The target, a FAR1 domain-containing protein from rosids: MDMEVDDGNGRLETSAAGEQSTCDVDTNQEPYVGMDFESEEDARAFYNKYAKQEGFLTRVLSSRKSERDRSIISRGLGCRGGSVNRKQDGQREVCTAMILLKREKSGRWVVRKFVRDHNHPLVVQLQKSRRIIDEKDRKIQELTAELRVKKRLSSAYREQLLKLMKDVEDHNEHLRTKVELVFDNLREFEAKRKEVSDRK

The starting design, an 85-residue helical minibinder: SKYDRVLRAMQQLKQKHKDDPNVVDNLSNLIQFFQDGAKIASDSSVIRALQTILENMIEVFEEDGDDPKLVEVLRELLEEVKAAQ

Backbone model:
């Protein structure tokens, strides 16, 4: 189980939903058998993007490596199913949606199999997961703002306290200086009396 | 149970072929799929889903022709899955 949801690249990428008229933006392409990619990473990223747009989570179903150099030569990805809260799902069939990818001799990666159909709802599950994430983000922002306010107030009180302590220290130093001056004057006066009396 | 029979078959095949990393890796993924599926669905549903996944994998891997041992293992598992139903 992925205890840390790696949304990795900032799940804040939903900004372009309303602009459908521009012909140079088409990110909704569906996989098809024969579709090719420059690398496994590109093919996997494409399917993950497709899954995100369609509202399902992916899992690794298959991985094959070359016996010679242990490089990946084949990858199978599938659907994790629809519901995050599975205690309440009842009698649902396990999802068999999947894609199978193979590295060809050229080094390019080709879709060898694509099963589109899911046996569970997609839109409702994505919307529920998004709402949960949004609620947590809102709470984080709220707590962060509250923390900032308290930090500023604490800093202000600390500054006021330090200023007061400094004022007290300055006052004490001033008093000590005055006492020393009085004491020095008395010493000087007493020394003069002795000098005069010693006449002798 | 049918679930236990299929799970045991996967584990036995994995152990039998423990020196083949591709067999081990693929069976590990399928075992995880099977166990995860059984948490949320009936045993019959997860066994049917496993059968479908196996059929799709075998179809592609046979056409590839570059790992006949894995195909053989997957076919053996597929027969156990069919027999358990």
């Amino acid at each position: 189980m992925d205890m840390e949801v790696d949304d990795g690249n900032g799940r804040l990428e939903t900004s372009a939903a309303g602009e459908q008229s521009t012909c140079d933006v088409d990110t909704n392409q569906e996989p098809y058998v024969g579709m090719d990619f420059e690398s496994e990473e590109d093919a996997r990223a494409f399917y993950n993007k497709y899954a995100k747009q369609e509202g399902f989570l992916t899992r690794v179903l298959s991985s094959r490596k070359s016996e010679r150099d242990r490089s990946i030569i084949s990858r199978g990805l599938g659907c994790r199913g629809g519901s995050v809260n599975r205690k309440q799902d009842g009698q649902r069939e396990v999802c068999t949606a999947m894609i199978l990818l193979k590295r060809e001799k050229s080094g390019r990666w080709v879709v060898r199999k694509f099963v589109r159909d899911h046996n569970h709802p997609l839109v409702v599950q994505l919307q529920k997961s998004r709402r949960i994430i949004d609620e947590k983000d809102r709470k984080i922002q709220e707590l962060t703002a509250e923390l900032r306010v308290k930090k500023r107030l604490s800093s202000a009180y600390r500054e006021q306290l330090l200023k007061l302590m400094k004022d007290v220290e300055d006052h004490n130093e001033h008093l000590r200086t005055k006492v020393e001056l009085v004491f020095d004057n008395l010493r000087e006066f007493e020394a003069k009396r002795k000098e005069v009396s010693d006449r002798k | 149970s049918k679930y236990d029979r299929v799970l045991r078959a996967m584990q036995q095949l994995k152990q039998k072929h423990k020196d083949d990393p591709n067999v081990v890796d693929n069976l590990s993924n399928l075992i995880q799929f099977f166990q995860d599926g059984a948490k949320i669905a009936s045993d019959s549903s997860v066994i049917r889903a496993l059968q479908t996944i196996l059929e799709n994998m075998i179809e592609v891997f046979e056409e590839d022709g570059d790992d006949p041992k894995l195909v053989e293992v997957l076919r053996e598992l597929l027969e156990e899955v069919k027999a358990a139903q």

The site lay across the target's β-strands and their neighboring loops. Target residues L61, V94, T96, M98 and L100 formed a largely nonpolar patch, bordered by the basic R59, R64, K102, R112 and K113. The binder laid helices 2 and 3 across this surface. All structures and outcomes here were computed, with a model's assessment of the interface standing in for any measurement of binding.

## Step 1: V46I

The binder mutation V46I, early in helix 3, ranked far worse than the starting design. Valine and isoleucine both rested against target V94, so the contact itself survived. The large penalty for one added carbon suggested that there was little spare room here.

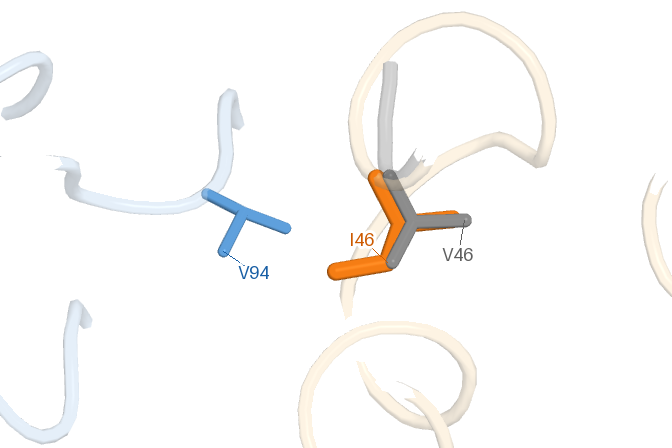
V46I beside target V94, with the old side chain in gray, the new one in orange and the target in blue. Dashes in these pictures mark polar contacts in a single prediction; some don't hold up in repeat predictions, and the text doesn't count them.

## Step 2: E59M+F61Y

E59M+F61Y, both in helix 3, was inferior to the starting design by the score. Methionine still touched target K113 but gave up the glutamate's salt bridge to it. Tyrosine kept the phenylalanine's contact with target R64 and added a hydrogen bond to target S62. The lost charge pair was a plausible cost, although neither mutation was tested alone.

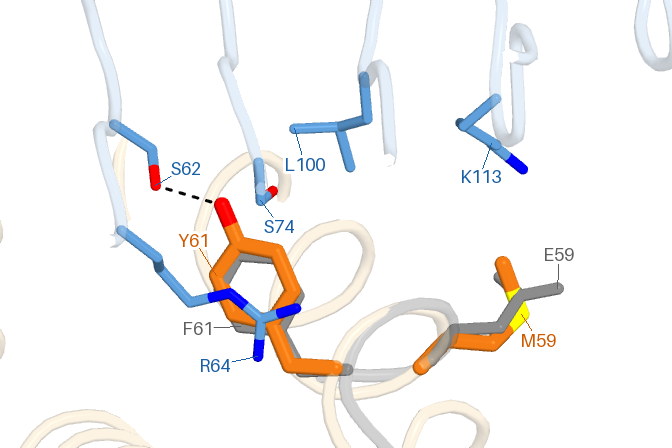
E59M+F61Y with target S62, R64, S74, L100 and K113.

## Step 3: Q32E

Q32E, in helix 2, ranked better and gave a new best design so far. Both glutamine and glutamate only grazed target R59, and no salt bridge formed. Since the two are nearly the same shape, the gain probably came from longer-range attraction between the new negative charge and the basic site.

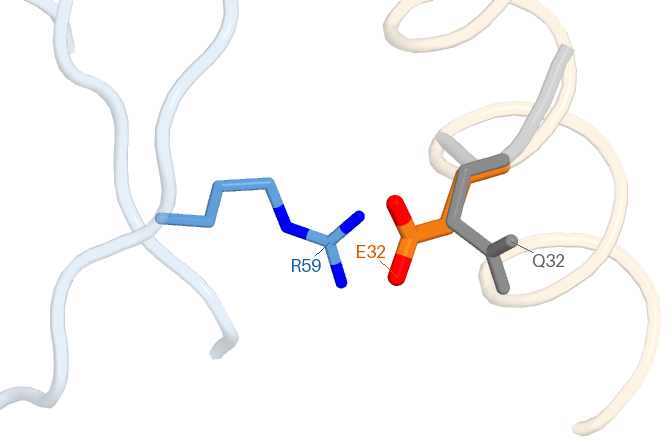
Q32E near target R59.

## Step 4: F61L

Made on the Q32E design, F61L was expected to reduce affinity sharply. Leucine still met target R64, but contacts shifted elsewhere. Binder N26 lost its hydrogen bond to target S62, and binder I53 and V60 parted from target T96 and K113, respectively. New salt bridges to target K102 and R64 did not compensate. The flat ring may have seated helix 3 against the arginine in a way that a branched side chain could not.

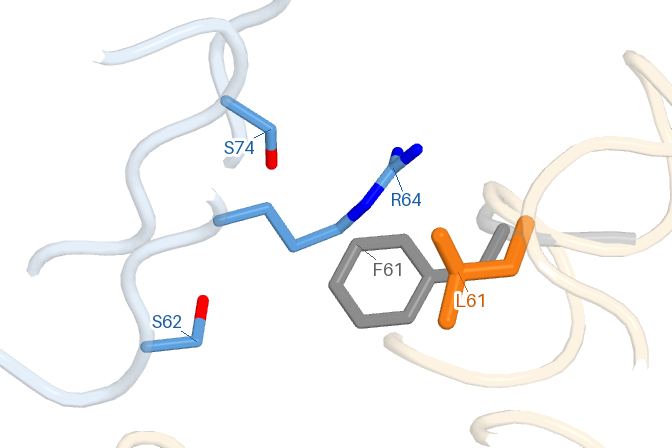
F61L with target S62, R64 and S74.

## Step 5: S45A+N56M

The helix 3 pair S45A+N56M ranked worse than the best design so far. Alanine, lacking a hydroxyl, could not keep the serine's hydrogen bond to the backbone of target V94. Methionine retained the asparagine's contacts with target M98 and K113 and also reached V115, while packing was lost at binder A41, I53 and V60. The missing hydrogen bond may have loosened the helix, but either mutation could have been responsible.

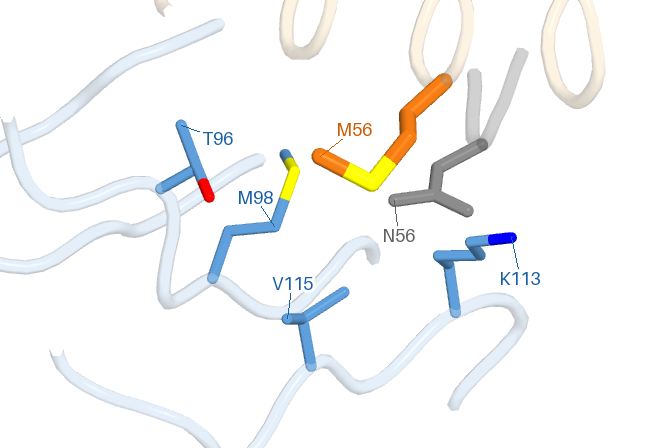
N56M among target T96, M98, K113 and V115.

## Step 6: N29M+I53L

By the score, N29M+I53L was far inferior. In helix 2, asparagine had touched target L61, and methionine extended to S62 and S63 as well. In helix 3, leucine kept target L61 but traded T96 for M98. Among other shifts, the hydrogen bond from binder N26 to target S62 disappeared again. A disturbed fit around the central strand seemed likely, though this step could not apportion the cost.

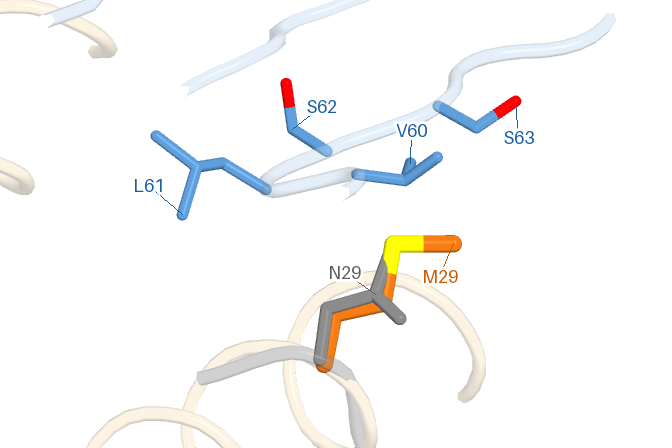
N29M alongside target V60, L61, S62 and S63.

## Step 7: D4E

D4E left the ranking essentially unchanged and was not kept. Neither side chain made a lasting contact with the target from this helix 1 position, and the charge stayed the same, so the interface presumably felt little difference.

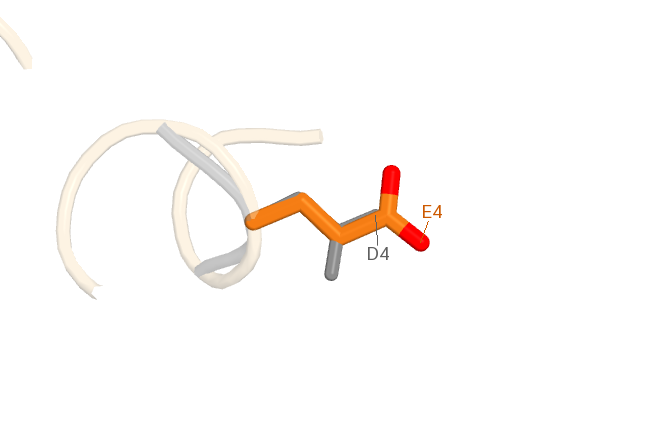
D4E, with no target residue near enough to show.

## Step 8: R5E+S42D

R5E+S42D was expected to enhance affinity, and both mutations joined Q32E in the best design so far. Position 5 in helix 1 and position 42 in a loop had no persistent target contact before or after, so contacts did not explain the gain. Together the mutations made the binder more negative, which may have suited the basic site, but their separate contributions were unknown.

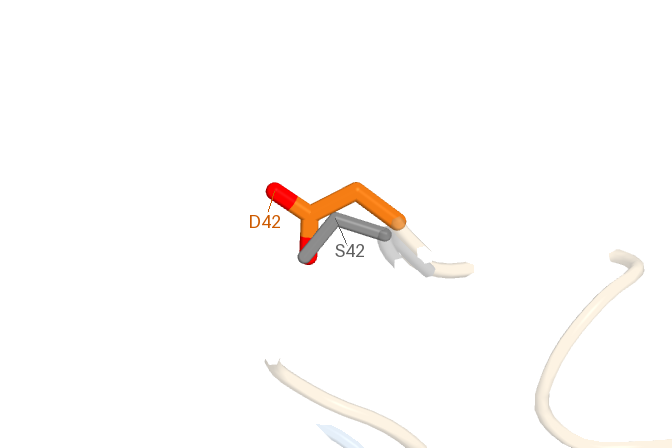
S42D, with no target residue within drawing distance.

## Step 9: K39R

K39R, in helix 2, ranked about level with the best design so far and was left behind. Lysine had brushed target K87, whereas arginine found no stable partner. Binder N29 picked up a contact with target V60, but exchanging one positive residue for another at the periphery apparently mattered little.

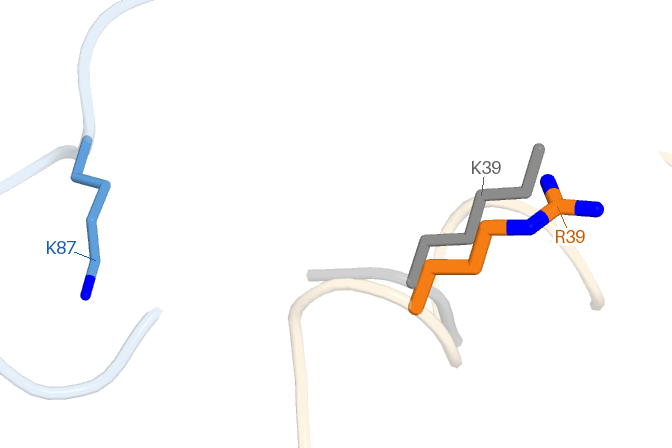
K39R near target K87.

## Step 10: M57W+V60D

M57W+V60D ranked far worse. In helix 3, binder M57 had lightly touched target L61, S62, M98 and L100, while binder V60 had nestled against target L100, R112 and K113. The variant could not be placed reliably on the target, leaving no new contacts to interpret. Tryptophan may have been too bulky, or aspartate too costly to strip of water beside a leucine, despite the basic residues nearby.

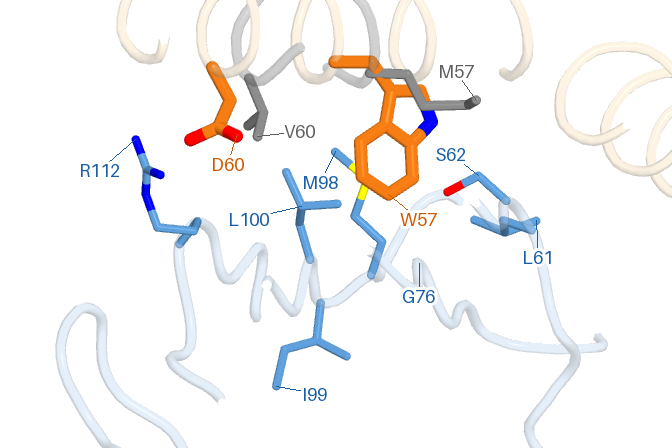
M57W+V60D with target residues including L61, S62, M98, L100 and R112.

## Step 11: I53L

I53L, now without N29M, was again far inferior by the score. In the best design so far, isoleucine lay against target T96 and M98. Leucine met L61 and M98 instead, and binder V60 lost touch with target K113. Because the two side chains are isomers, the result pointed to shape, with branching close to the backbone apparently fitting better. This mutation might also have sufficed to explain step 6.

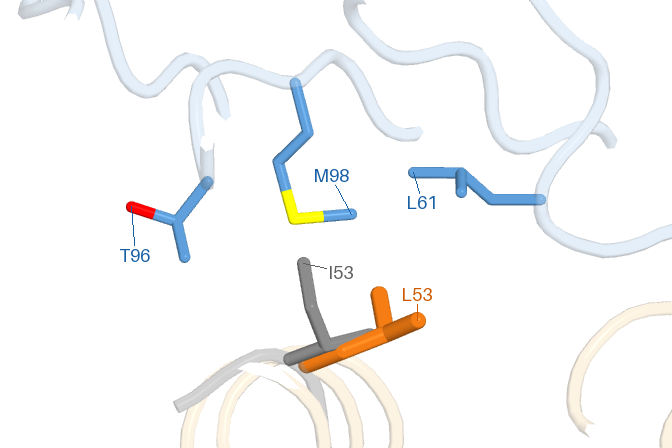
I53L with target L61, T96 and M98.

## Step 12: I40Y+V46A

I40Y+V46A was superior by the score, and both mutations were carried forward. Near the end of helix 2, isoleucine had only skimmed target K87 and R92. Tyrosine lay against target V94, hydrogen-bonded to the backbone of target C95, and used its own backbone to bond to target R92. At binder position 46, alanine reduced the valine's packing on target V94 to a light touch. The gain could have come from the new loop contacts, from relief of the crowding suspected in step 1, or from both.

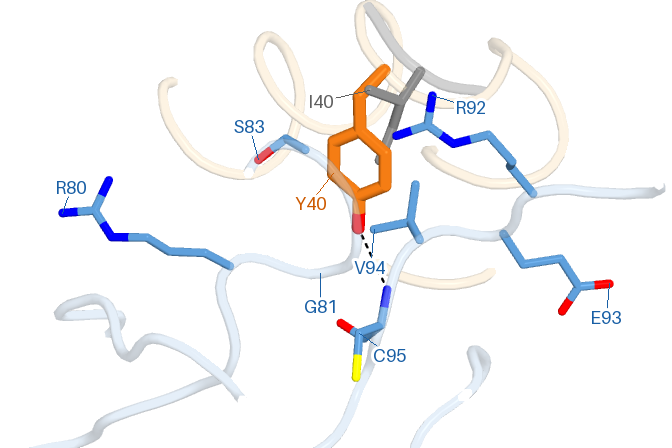
I40Y with target residues including R80, R92, E93, V94 and C95.

## Step 13: Y40Q

Y40Q was predicted to leave affinity about the same, so tyrosine stayed. Glutamine gave up the contacts with target R92, V94 and C95 and merely grazed R80. The tyrosine's interactions therefore seemed dispensable, however convincing they looked. That made V46A, or simply the removal of isoleucine from position 40, a likelier source of the previous gain, without proving either.

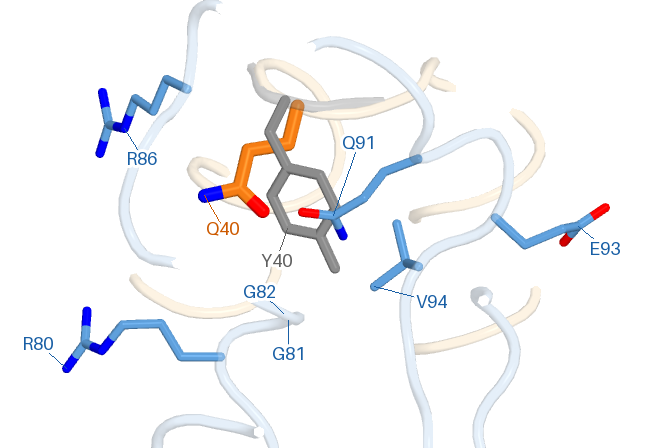
Y40Q with target residues including R80, G81, G82, E93 and V94.

## Step 14: F33D+V60E

A large reduction in affinity was expected for F33D+V60E. Binder F33 had spanned target R59, L61 and V94 from helix 2, and binder V60 had covered target L100, R112 and K113. With acids at both positions, no trustworthy binding arrangement emerged. Negative charge was probably a poor substitute for nonpolar packing, although, as in step 10, the change at position 60 was not isolated.

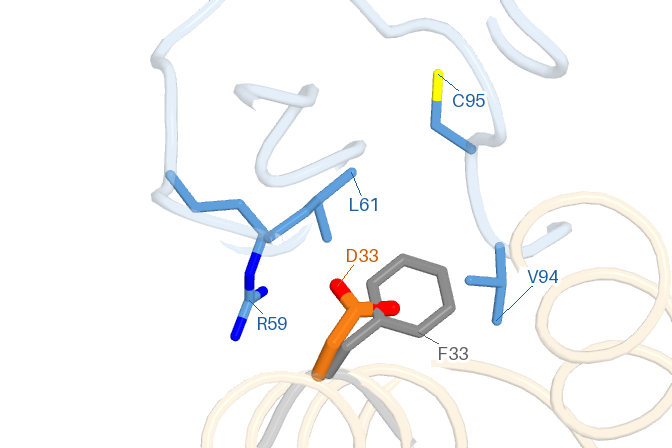
F33D, overlaid on the earlier design's pose, with target R59, L61, V94 and C95.

## Step 15: D43G+M57I

D43G+M57I ranked much the same as the best design so far and was not adopted. Position 43, at the start of helix 3, held no steady contact as either residue, and isoleucine preserved the methionine's contact with target L100. Position 57 thus appeared to accept another medium-sized nonpolar side chain. An acid was also lost without evident cost, a caution against explaining everything by net charge.

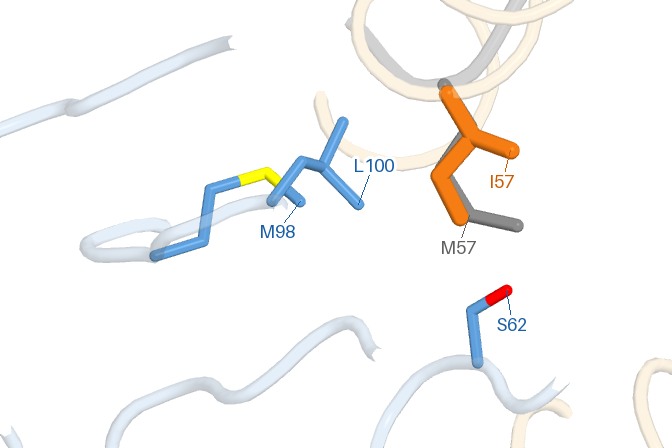
M57I with target S62, M98 and L100.

## Step 16: E32D

E32D was equivalent by the score, and glutamate was retained. The shorter acid likewise made only glancing contact with target R59. Elsewhere, binder D36 gained packing against that arginine and binder S45 gained a hydrogen bond to target E93. Taken with step 3, this suggested that charge mattered more than reach at position 32.

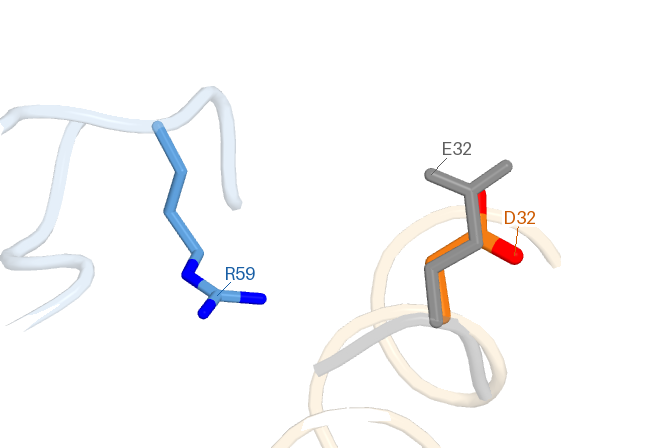
E32D near target R59.

## Step 17: A41Y+M57R

With A41Y+M57R, the design ranked far worse. Binder A41 had sat against target R92 and E93, and binder M57 against target L100, but the variant's placement was too uncertain to read. Tyrosine may have crowded the target loop, or arginine may have forced a positive charge into a nonpolar patch already ringed by basic residues.

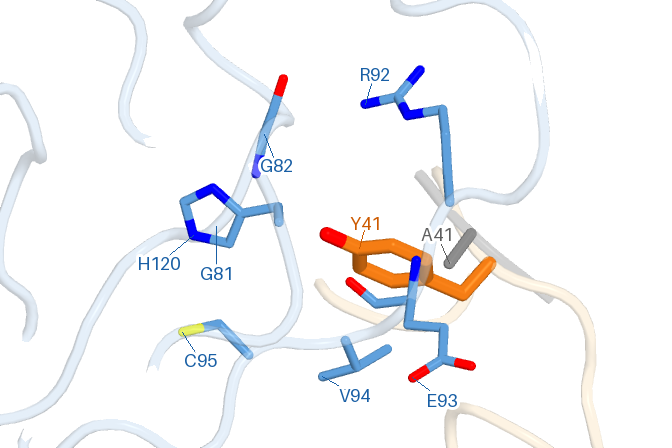
A41Y, overlaid on the earlier design's pose, with target residues including G81, G82, R92, E93 and V94.

## Step 18: A49W

A49W, in helix 3, was expected to reduce affinity greatly. Alanine had contacted target V94, and tryptophan reached T96 and N119 as well. However, binder S45 lost its hydrogen bond to the target V94 backbone, and binder F33 and A41 lost contact with target R59 and E93, respectively. Binder D67 also came close to the like-charged target E67. The large ring probably wedged the helices out of their seat.

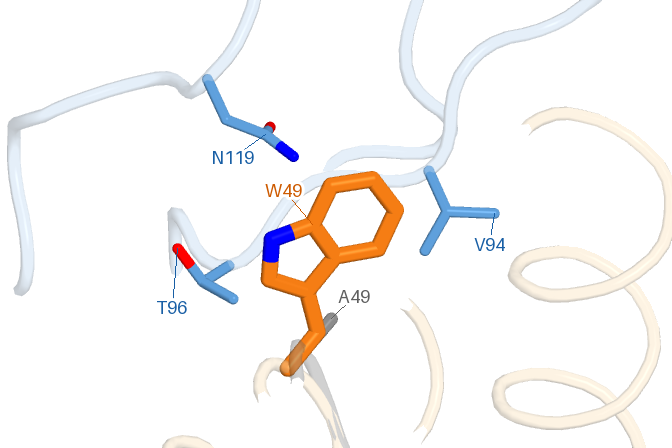
A49W with target V94, T96 and N119.

## The final design and what the target favored

The best design overall came from step 12 and carried R5E+Q32E+I40Y+S42D+V46A. It ranked far better than the start, and its interface was predicted with confidence.

Its sequence: SKYDEVLRAMQQLKQKHKDDPNVVDNLSNLIEFFQDGAKYADDSSAIRALQTILENMIEVFEEDGDDPKLVEVLRELLEEVKAAQ

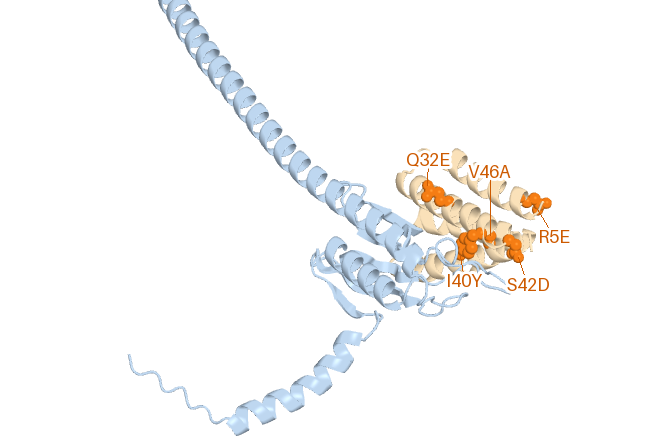
The final complex, with the target in pale blue, the binder in pale orange and the side chains changed from the start as orange spheres.

The predictions favored a closely fitted nonpolar center. Binder F33 covered target L61 and V94, binder I53 met target L61, T96 and M98, and binder M57 and V60 covered target L100. Shape mattered: isoleucine was strongly preferred to leucine at binder position 53, as was phenylalanine at 61, against target R64. Methionine or isoleucine appeared to serve at binder position 57. Facing the target loop around V94, the favored design had alanines at 41, 46 and 49, with the clearest evidence against added bulk at the latter two.

Around that center, the favored design kept polar anchors. Binder N22, N26 and S45 hydrogen-bonded to the target backbone, while binder D36, E59, D64 and D66 paired with the target's basic rim, though none of these was tested alone. The predictions also favored an acid of either length at binder position 32, and possibly extra negative charge away from the contact surface. Binder position 40 accepted tyrosine or glutamine alongside A46.

The predictions argued against crowding target V94 and, on the evidence of paired mutations, against charges at binder positions 33, 57 and 60. A side chain that reached more of the target was no advantage when the existing fit suffered.